# Side-chain swaps in a nanobody against a Methanocella protein

The target was a dinitrogenase iron-molybdenum cofactor biosynthesis domain-containing protein from Methanocella.

Target sequence: MKICVPMKSTMVHNHFGKASEFMLLMVEESKVVSRETIKNPGREKGAVLELMPAHGVTHVISGGMGERVKGIMRERNIVVVTGALGSIDNAVERFLKGELKPVEAPCCGENLCGKK

Starting nanobody, numbered sequentially along the chain: DVQLVESGGGSVQAGGSLRLSCAASGKTISNYAVGWFRQAPGKEREGVAAGISAYRLTYYADSVKGRFTVSLDNAENTVYLQMNSLKPEDTALYYCAAKGGGIGFEAWKKNPDYWGQGTQVTVSS

Predicted starting complex, target first:
Amino acid sequence: MKICVPMKSTMVHNHFGKASEFMLLMVEESKVVSRETIKNPGREKGAVLELMPAHGVTHVISGGMGERVKGIMRERNIVVVTGALGSIDNAVERFLKGELKPVEAPCCGENLCGKK
Amino acid sequence: DVQLVESGGGSVQAGGSLRLSCAASGKTISNYAVGWFRQAPGKEREGVAAGISAYRLTYYADSVKGRFTVSLDNAENTVYLQMNSLKPEDTALYYCAAKGGGIGFEAWKKNPDYWGQGTQVTVSS
């Protein structure tokens, strides 16, 4: 599992696309095993969205995210959590406990929500 | 309401494997915490493994990490427990249990909303 968080210093950013940096957290056995920071390319709106599959991101935790971006994440089978607040470490911990609800039920794999 | 029906219990020798199934009916469970408790004779019931399909999250008790795997099939509305490297201390009644969405694994461990009838797992040495 790899979690992407838009950064505002050590805190979760309220706007996914406006963050200057993203923290990528590798999670194994419900524990964060590594962290890295990547920069928002910033030049074009779609550029960071192409980075998500390139980095193997499976989950995004953000304060907020536009509906078009949520749709793109769903198409790529990326779980999206919005409304996250506070420090990145605390938000990730709460998510790993199942205490942060995704904005919509993801269809794992081949459109399982549509009976595929 | 959610109804939970377990299957797949049985007897196996130490080091063996079993796969438990928990079929849910009444509602889709993709955002529920759904998983397995076990109770050995004379012991308290303990949560051993659970998952939330919509979050792609799993929980494992320390005693079963690396040996047990939870998987969720939304199309079949079914949760599976693959139990490998079974030990005699894994002998218990195994219950499927579910807790409504958005409240997490601690709430599921503390007070599930729905329970199955249980399936016996016996591991002989």
């Amino acid at each position: 599992m790899k979690i992407c968080v838009p950064m505002k210093s050590t805190m979760v950013h309220n706007h996914f696309g406006k963050a200057s940096e993203f923290m990528l957290l590798m999670v194994e056995e419900s524990k964060v095993v590594s962290r890295e920071t990547i920069k928002n390319p910033g030049r074009e709106k779609g550029a960071v969205l192409e980075l998500m599959p390139a980095h193997g991101v499976t989950h995004v935790i953000s304060g907020g995210m536009g509906e078009r971006v949520k749709g793109i994440m769903r198409e790529r089978n990326i779980v999206v959590v919005t409304g996250a607040l506070g420090s990145i470490d605390n938000a990730v911990e709460r998510f790993l406990k199942g205490e942060l609800k995704p904005v919509e039920a993801p269809c794992c794999g081949e459109n399982l929500c549509g009976k595929k | 309401d959610v109804q939970l029906v377990e299957s797949g219990g049985g007897s196996v020798q130490a080091g063996g494997s079993l796969r438990l199934s928990c079929a849910a009916s009444g509602k889709t469970i993709s955002n529920y915490a759904v998983g397995w408790f076990r109770q050995a004779p004379g012991k308290e019931r303990e949560g051993v493994a659970a998952g939330i399909s919509a979050y792609r999250l799993t929980y494992y008790a320390d005693s079963v990490k690396g040996r047990f795997t939870v998987s969720l099939d939304n199309a079949e509305n079914t949760v599976y427990l693959q139990m490998n490297s079974l030990k005699p201390e894994d002998t218990a009644l195994y219950y499927c249990a579910a807790k409504g969405g958005g409240i997490g694994f601690e709430a599921w461990k503390k007070n599930p909303d729905y329970w199955g009838q249980g399936t016996q797992v016996t591991v002989s040495s």

All structures and binding outcomes described here were computed, not measured.

## Mutant 1: W108F

With W108F in place, predicted binding rose. Neither aromatic side chain held a steady target contact from this CDR3 position, so the local contacts did not explain the gain. Elsewhere, the backbone of binder R56 gained a hydrogen bond to target H59, possibly an indirect effect of the smaller ring. This mutant became the working design.

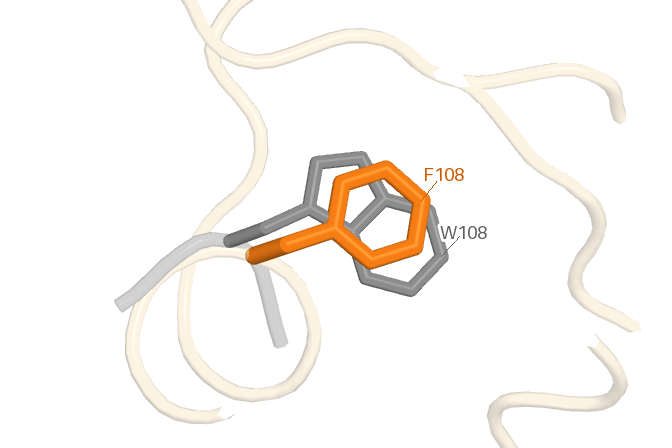
W108F, with the old side chain gray and the new one orange; target residues, blue in the close-ups, are too distant to appear here. Dashes in these pictures mark polar contacts in a single prediction; the text follows the consensus of the predictions, so the two can differ.

## Mutant 2: L57G

The predicted effect of L57G was a large drop in target engagement. In CDR2, the leucine had packed against F95 and L96, hydrophobic residues on a target helix. With glycine, the binder had no reliable placement on the target. Losing that nonpolar contact was the likely cause, although added loop flexibility may have contributed. L57 was retained.

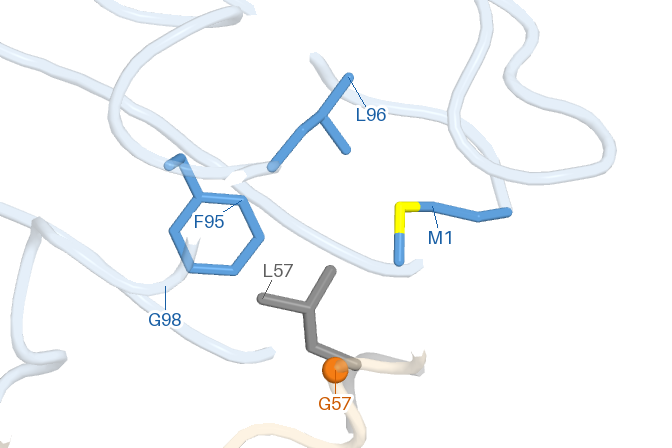
L57G laid onto the earlier pose, with target M1, F95, L96 and G98.

## Mutant 3: A54R/Y55N/T58I

A54R/Y55N/T58I was predicted to compromise binding severely. Binder Y55 had packed against target F95, G98, K101 and P102 while its backbone hydrogen-bonded to target H59. Binder A54 had grazed target V79 and P102, and the backbone of binder T58 had bonded to target S30. No dependable complex emerged. Asparagine could hardly cover the same surface as tyrosine, but the three CDR2 swaps could not be judged separately, and all were dropped.

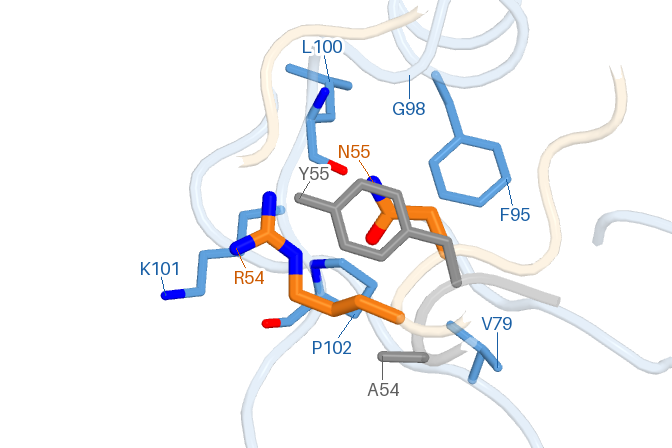
Y55N and A54R laid onto the earlier pose, with target V79, F95, K101 and P102.

## Mutant 4: I52V/Y55M/L57F

I52V/Y55M/L57F behaved in the model as a much poorer binder, with an uncertain pose. The swaps shortened binder I52, which had only brushed target G98, and reshaped both binder side chains that lay against target F95. All three replacements were hydrophobic, which suggested that this surface required a particular shape as well as nonpolar character. The working design stood.

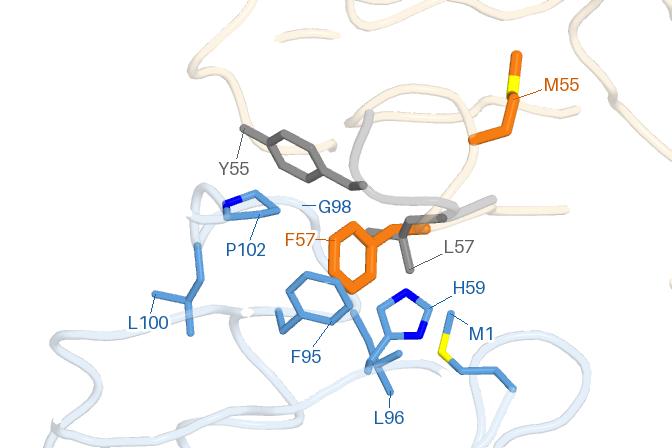
L57F and Y55M laid onto the earlier pose, with target H59, F95, L96 and P102.

## Mutant 5: L57F/G102D/I103V

Predicted binding under L57F/G102D/I103V was greatly impaired, and no convincing pose was found. Phenylalanine may have been too bulky for the place leucine occupied on target F95 and L96. In CDR3, binder G102 and I103 had made marginal contact with target G98 and E99, so the new aspartate might also have met a like charge. None of the swaps was kept.

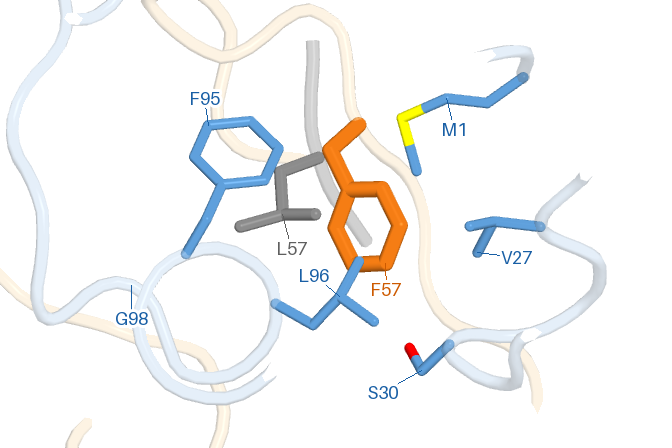
L57F, with target M1, V27, S30, F95, L96 and G98.

## Mutant 6: G102R

Bearing G102R, the binder was predicted to bind less strongly. The glycine's light touch on target G98 and E99 gave way to no steady contact at all. Arginine formed no lasting salt bridge with that glutamate, and its charge may have been unwelcome near target K101. The swap was discarded.

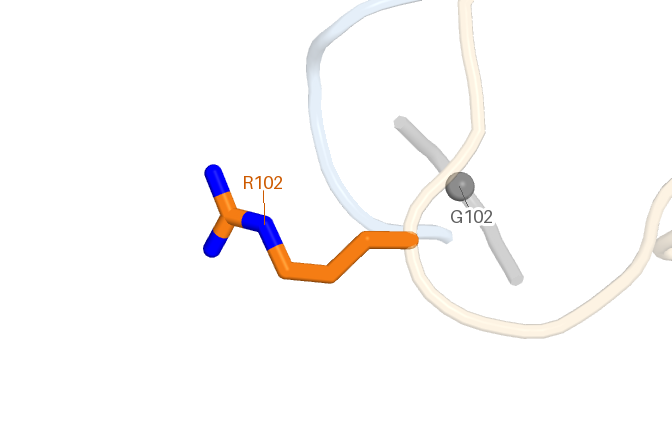
G102R, with the old binder laid onto the new pose and no target residue near enough to be drawn.

## Mutant 7: A54D/Y55L/T58G

With A54D/Y55L/T58G in place, predicted binding fell steeply, and the pose became unreliable. Leucine lacked the broad ring with which binder Y55 had reached across target F95 and P102. Aspartate added charge at a position near the nonpolar target V79, while glycine may have loosened the backbone that had bonded to target S30. Any of these could have contributed, and the working design was unchanged.

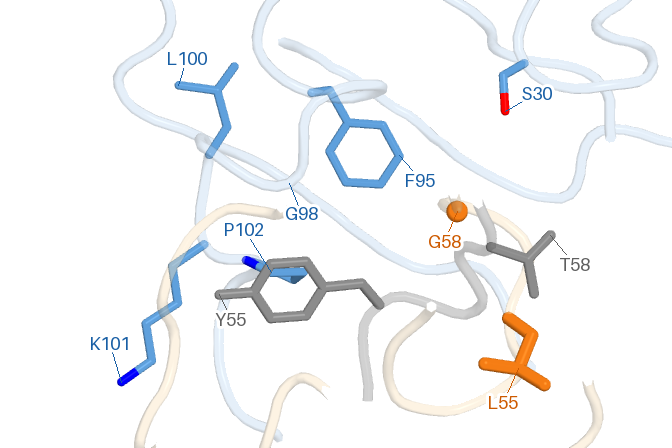
Y55L and T58G laid onto the earlier pose, with target S30, F95, K101 and P102.

## Mutant 8: Y55I/T58S/G104P

Relative to the working design, Y55I/T58S/G104P sharply reduced modelled engagement and left no trustworthy pose. Binder G104 had shared a backbone-to-backbone hydrogen bond with target G98. Proline restricts the main chain and has no amide hydrogen, so it may have disturbed this pairing. The simultaneous loss of the binder's Y55 ring offered another explanation, and the milder T58S could not be assessed. All were set aside.

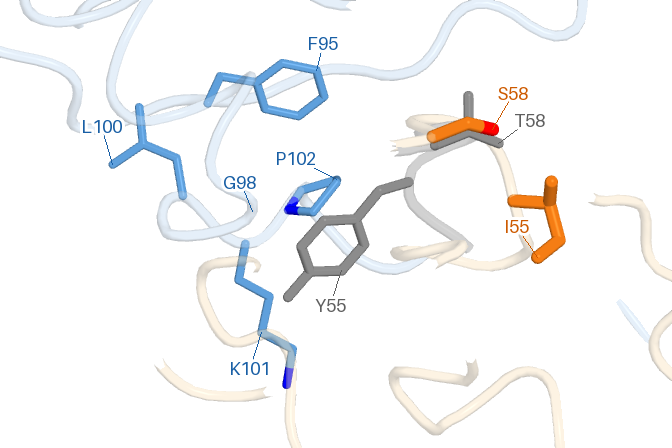
Y55I and T58S laid onto the earlier pose, with target F95, G98, K101 and P102.

## Mutant 9: A54L/G102F/I103L

A54L/G102F/I103L was predicted to strengthen binding. Binder F102 packed against target K101 and P102, whereas glycine had only skimmed G98 and E99. A phenyl ring can rest well on a proline ring and on the hydrocarbon stem of lysine. Binder L54 and L103 remained peripheral, near target V79 and G98/E99 respectively.

The surrounding contacts shifted too. Binder Y55 gave up packing on target G98 and K101, reached V81 and hydrogen-bonded to the backbone of L100. Binder I52 settled against target G98, while binder R56 lost its bond to target H59. The new ring was a plausible source of the gain, but it was not tested alone. All three swaps entered the working design.

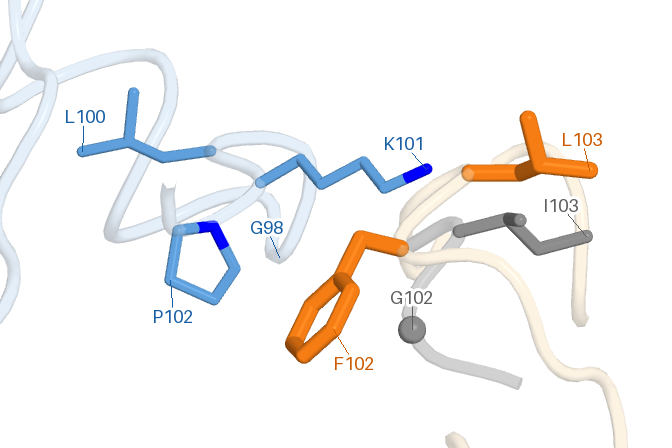
G102F and I103L, with target G98, L100, K101 and P102.

## Mutant 10: Y55W/L57K/G104Q

Y55W/L57K/G104Q behaved as a heavily compromised binder in the prediction, with no settled pose. Tryptophan was aromatic but larger than tyrosine, and lacked the hydroxyl suited to bonding with the backbone of target L100. Lysine put a charge where leucine had met target F95 and L96, and glutamine added bulk at the backbone pairing with target G98. The swaps were dropped together.

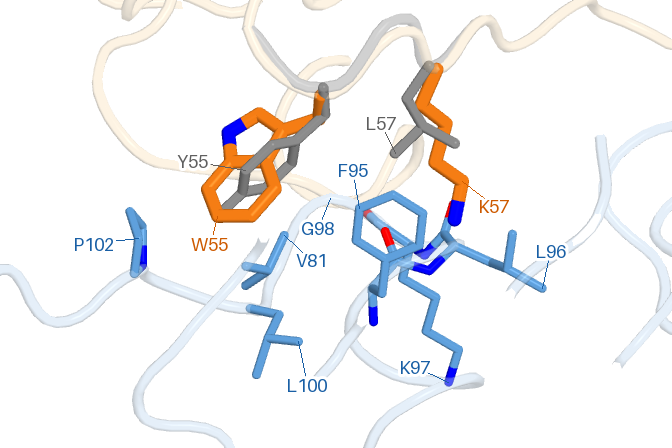
Y55W and L57K laid onto the earlier pose, with target V81, F95, L96 and L100.

## Mutant 11: L54F/L57R/T58K

Under L54F/L57R/T58K, computed binding was badly impaired, and the binder could not be placed with confidence. Arginine was probably a poor substitute for leucine against the hydrophobic target F95 and L96. The other swaps enlarged a residue that had just reached target V79 and added charge to one whose backbone had bonded to target S30. Their individual effects were unknown, and the working design remained.

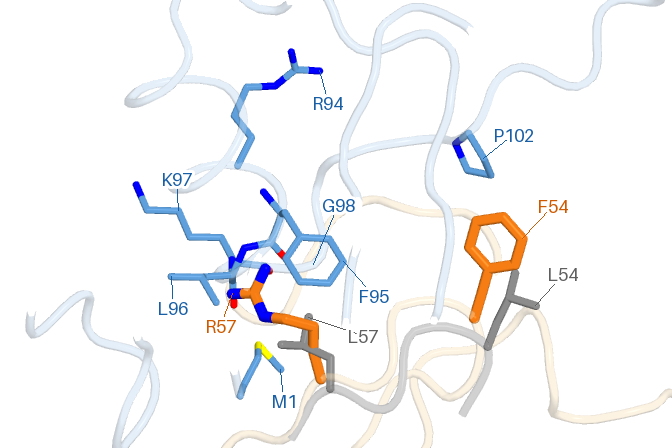
L54F and L57R laid onto the earlier pose, with target R94, F95, L96 and P102.

## Mutant 12: Y55N/L103F/G104P

Bearing Y55N/L103F/G104P, the binder was expected to bind far less strongly, and its pose was unresolved. The mutant removed the tyrosine ring from target V81, F95 and P102 and placed proline at the backbone bond to target G98. Either change could have masked the effect of L103F, at a position that had scarcely met target G98 and E99. The combination was not carried forward.

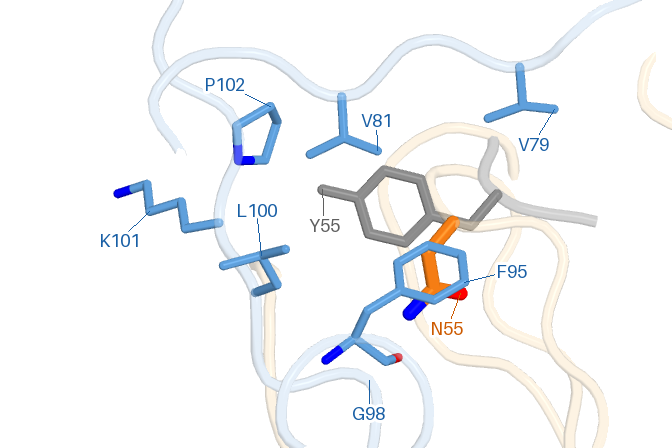
Y55N laid onto the earlier pose, with target V81, F95, L100 and P102.

## Mutant 13: N31D/L103F/F105Y

With N31D/L103F/F105Y in place, predicted binding rose. Binder residue 31, in CDR1, had no steady target contact before or after, and binder F103 only grazed target G98 and E99, as leucine had. Binder Y105 kept the backbone-to-backbone bond with target K97 but lost the phenylalanine's packing on it.

The new contacts came from the unchanged binder Y59, which hydrogen-bonded to the backbone of target L96 and G98. This suggested a small adjustment in fit, attributable to no single swap. The mutant became the working design.

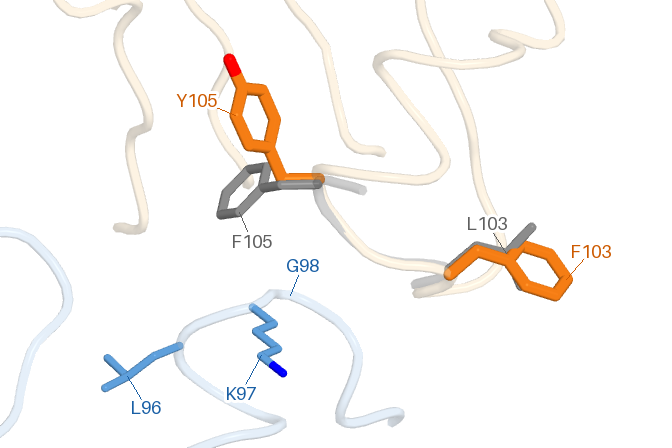
F105Y and L103F, with target L96, K97 and G98.

## Mutant 14: F102R/G104I/Y105V

The modelled effect of F102R/G104I/Y105V on engagement was a large reduction. Binder F102 had packed on target L100, K101 and P102, but arginine held no steady contact. Binder I104 and V105 lost the backbone bonds to target G98 and K97, perhaps because their branched side chains hindered a close approach.

Binder I52 and Y59 also lost their packing and hydrogen bond, respectively, with target G98, and binder Y55 exchanged target V81 for K101. The disruption thus extended from CDR3 into CDR2. None of the swaps was retained.

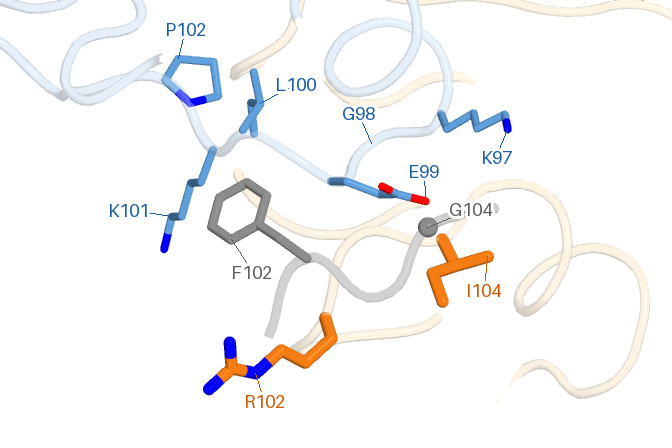
F102R and G104I, with target K97, G98, L100, K101 and P102.

## Mutant 15: I52L/R56Q/F102Y

I52L/R56Q/F102Y was expected to weaken binding greatly. Binder L52 only brushed target G98, where isoleucine had packed. Binder R56 had lain along target N77 and V79 and hydrogen-bonded to the N77 backbone, whereas the shorter glutamine kept only V79. Binder Y102 still met target K101 and P102 but no longer L100. Each swap had shed contact, and the working design was kept.

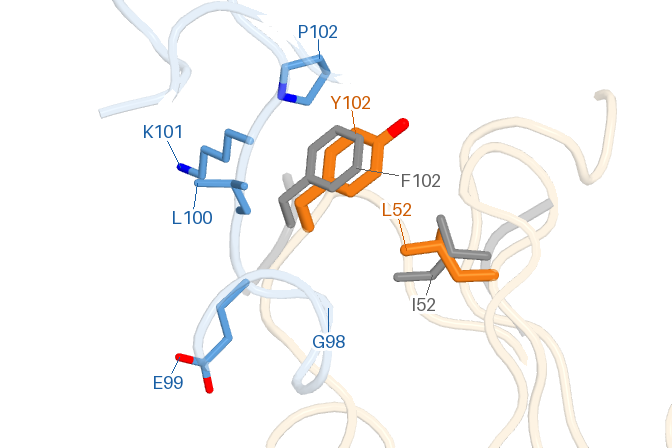
F102Y and I52L, with target G98, L100, K101 and P102.

## Mutant 16: F102Y

F102Y alone behaved as a poorer binder in the model. The ring again kept target K101 and P102 but lost L100, and the backbone bond between binder G104 and target G98 disappeared. The added hydroxyl may have shifted the ring and its loop. The decline was smaller than in mutant 15, implying that I52L, R56Q or both had carried a further cost. Binder F102 stayed.

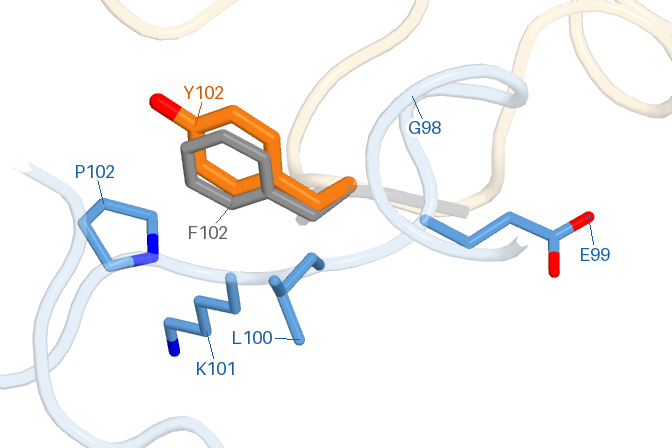
F102Y, with target G98, E99, L100, K101 and P102.

## Mutant 17: Y55N/L57K/F103S

Predicted binding under Y55N/L57K/F103S was severely impaired, with no credible pose. Polar side chains replaced the tyrosine on target V81 and F95 and the leucine on target F95 and L96, probably leaving that hydrophobic surface without a suitable partner. Serine replaced a ring that had made little contact with target G98 and E99. These swaps were not adopted.

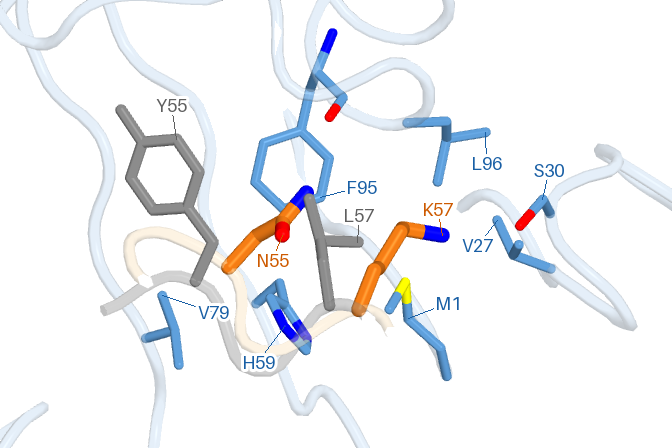
Y55N and L57K laid onto the earlier pose, with target H59, V79, F95 and L96.

## The final design

Mutant 13 was the best design overall, carrying N31D/A54L/G102F/I103F/F105Y/W108F relative to the start. It was predicted to bind far better than the starting nanobody, through a confidently modelled interface.

Final sequence: DVQLVESGGGSVQAGGSLRLSCAASGKTISDYAVGWFRQAPGKEREGVAAGISLYRLTYYADSVKGRFTVSLDNAENTVYLQMNSLKPEDTALYYCAAKGGFFGYEAFKKNPDYWGQGTQVTVSS

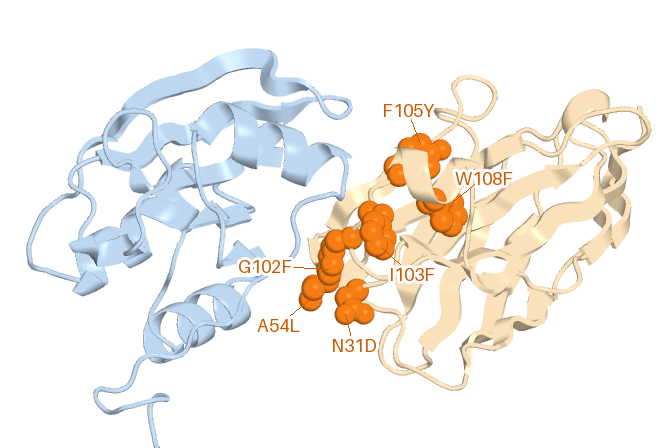
The final complex, with the target pale blue, the binder pale orange and the side chains that differ from the start as orange spheres.

## What the target wanted from a binder

In CDR2, the predictions favored leucine at binder position 57, against target F95 and L96, and tyrosine at 55, covering target V81 and F95 and bonding to target H59 and L100. Every mutant that altered either lost its reliable pose, although only L57G was tested alone. Supporting contacts came from binder I52 on target G98, the long binder R56 along target N77 and V79, and binder Y59 bonding to the target backbone at L96 and G98.

In CDR3, the predictions favored phenylalanine at binder position 102, lying on target L100, K101 and P102. They also favored keeping the backbone pairing with target G98 and K97, made with glycine at binder position 104 and either phenylalanine or tyrosine at 105. Binder positions 31, 54 and 103 accepted change with little direct contact, and phenylalanine was preferred to tryptophan at 108.

The changes to avoid, on these predictions, were replacing binder Y55 or L57, even with other hydrophobic residues, and putting arginine or tyrosine at 102. Replacing binder G104, or swapping I52 and R56 together, was also disfavored, though only on evidence from combined swaps.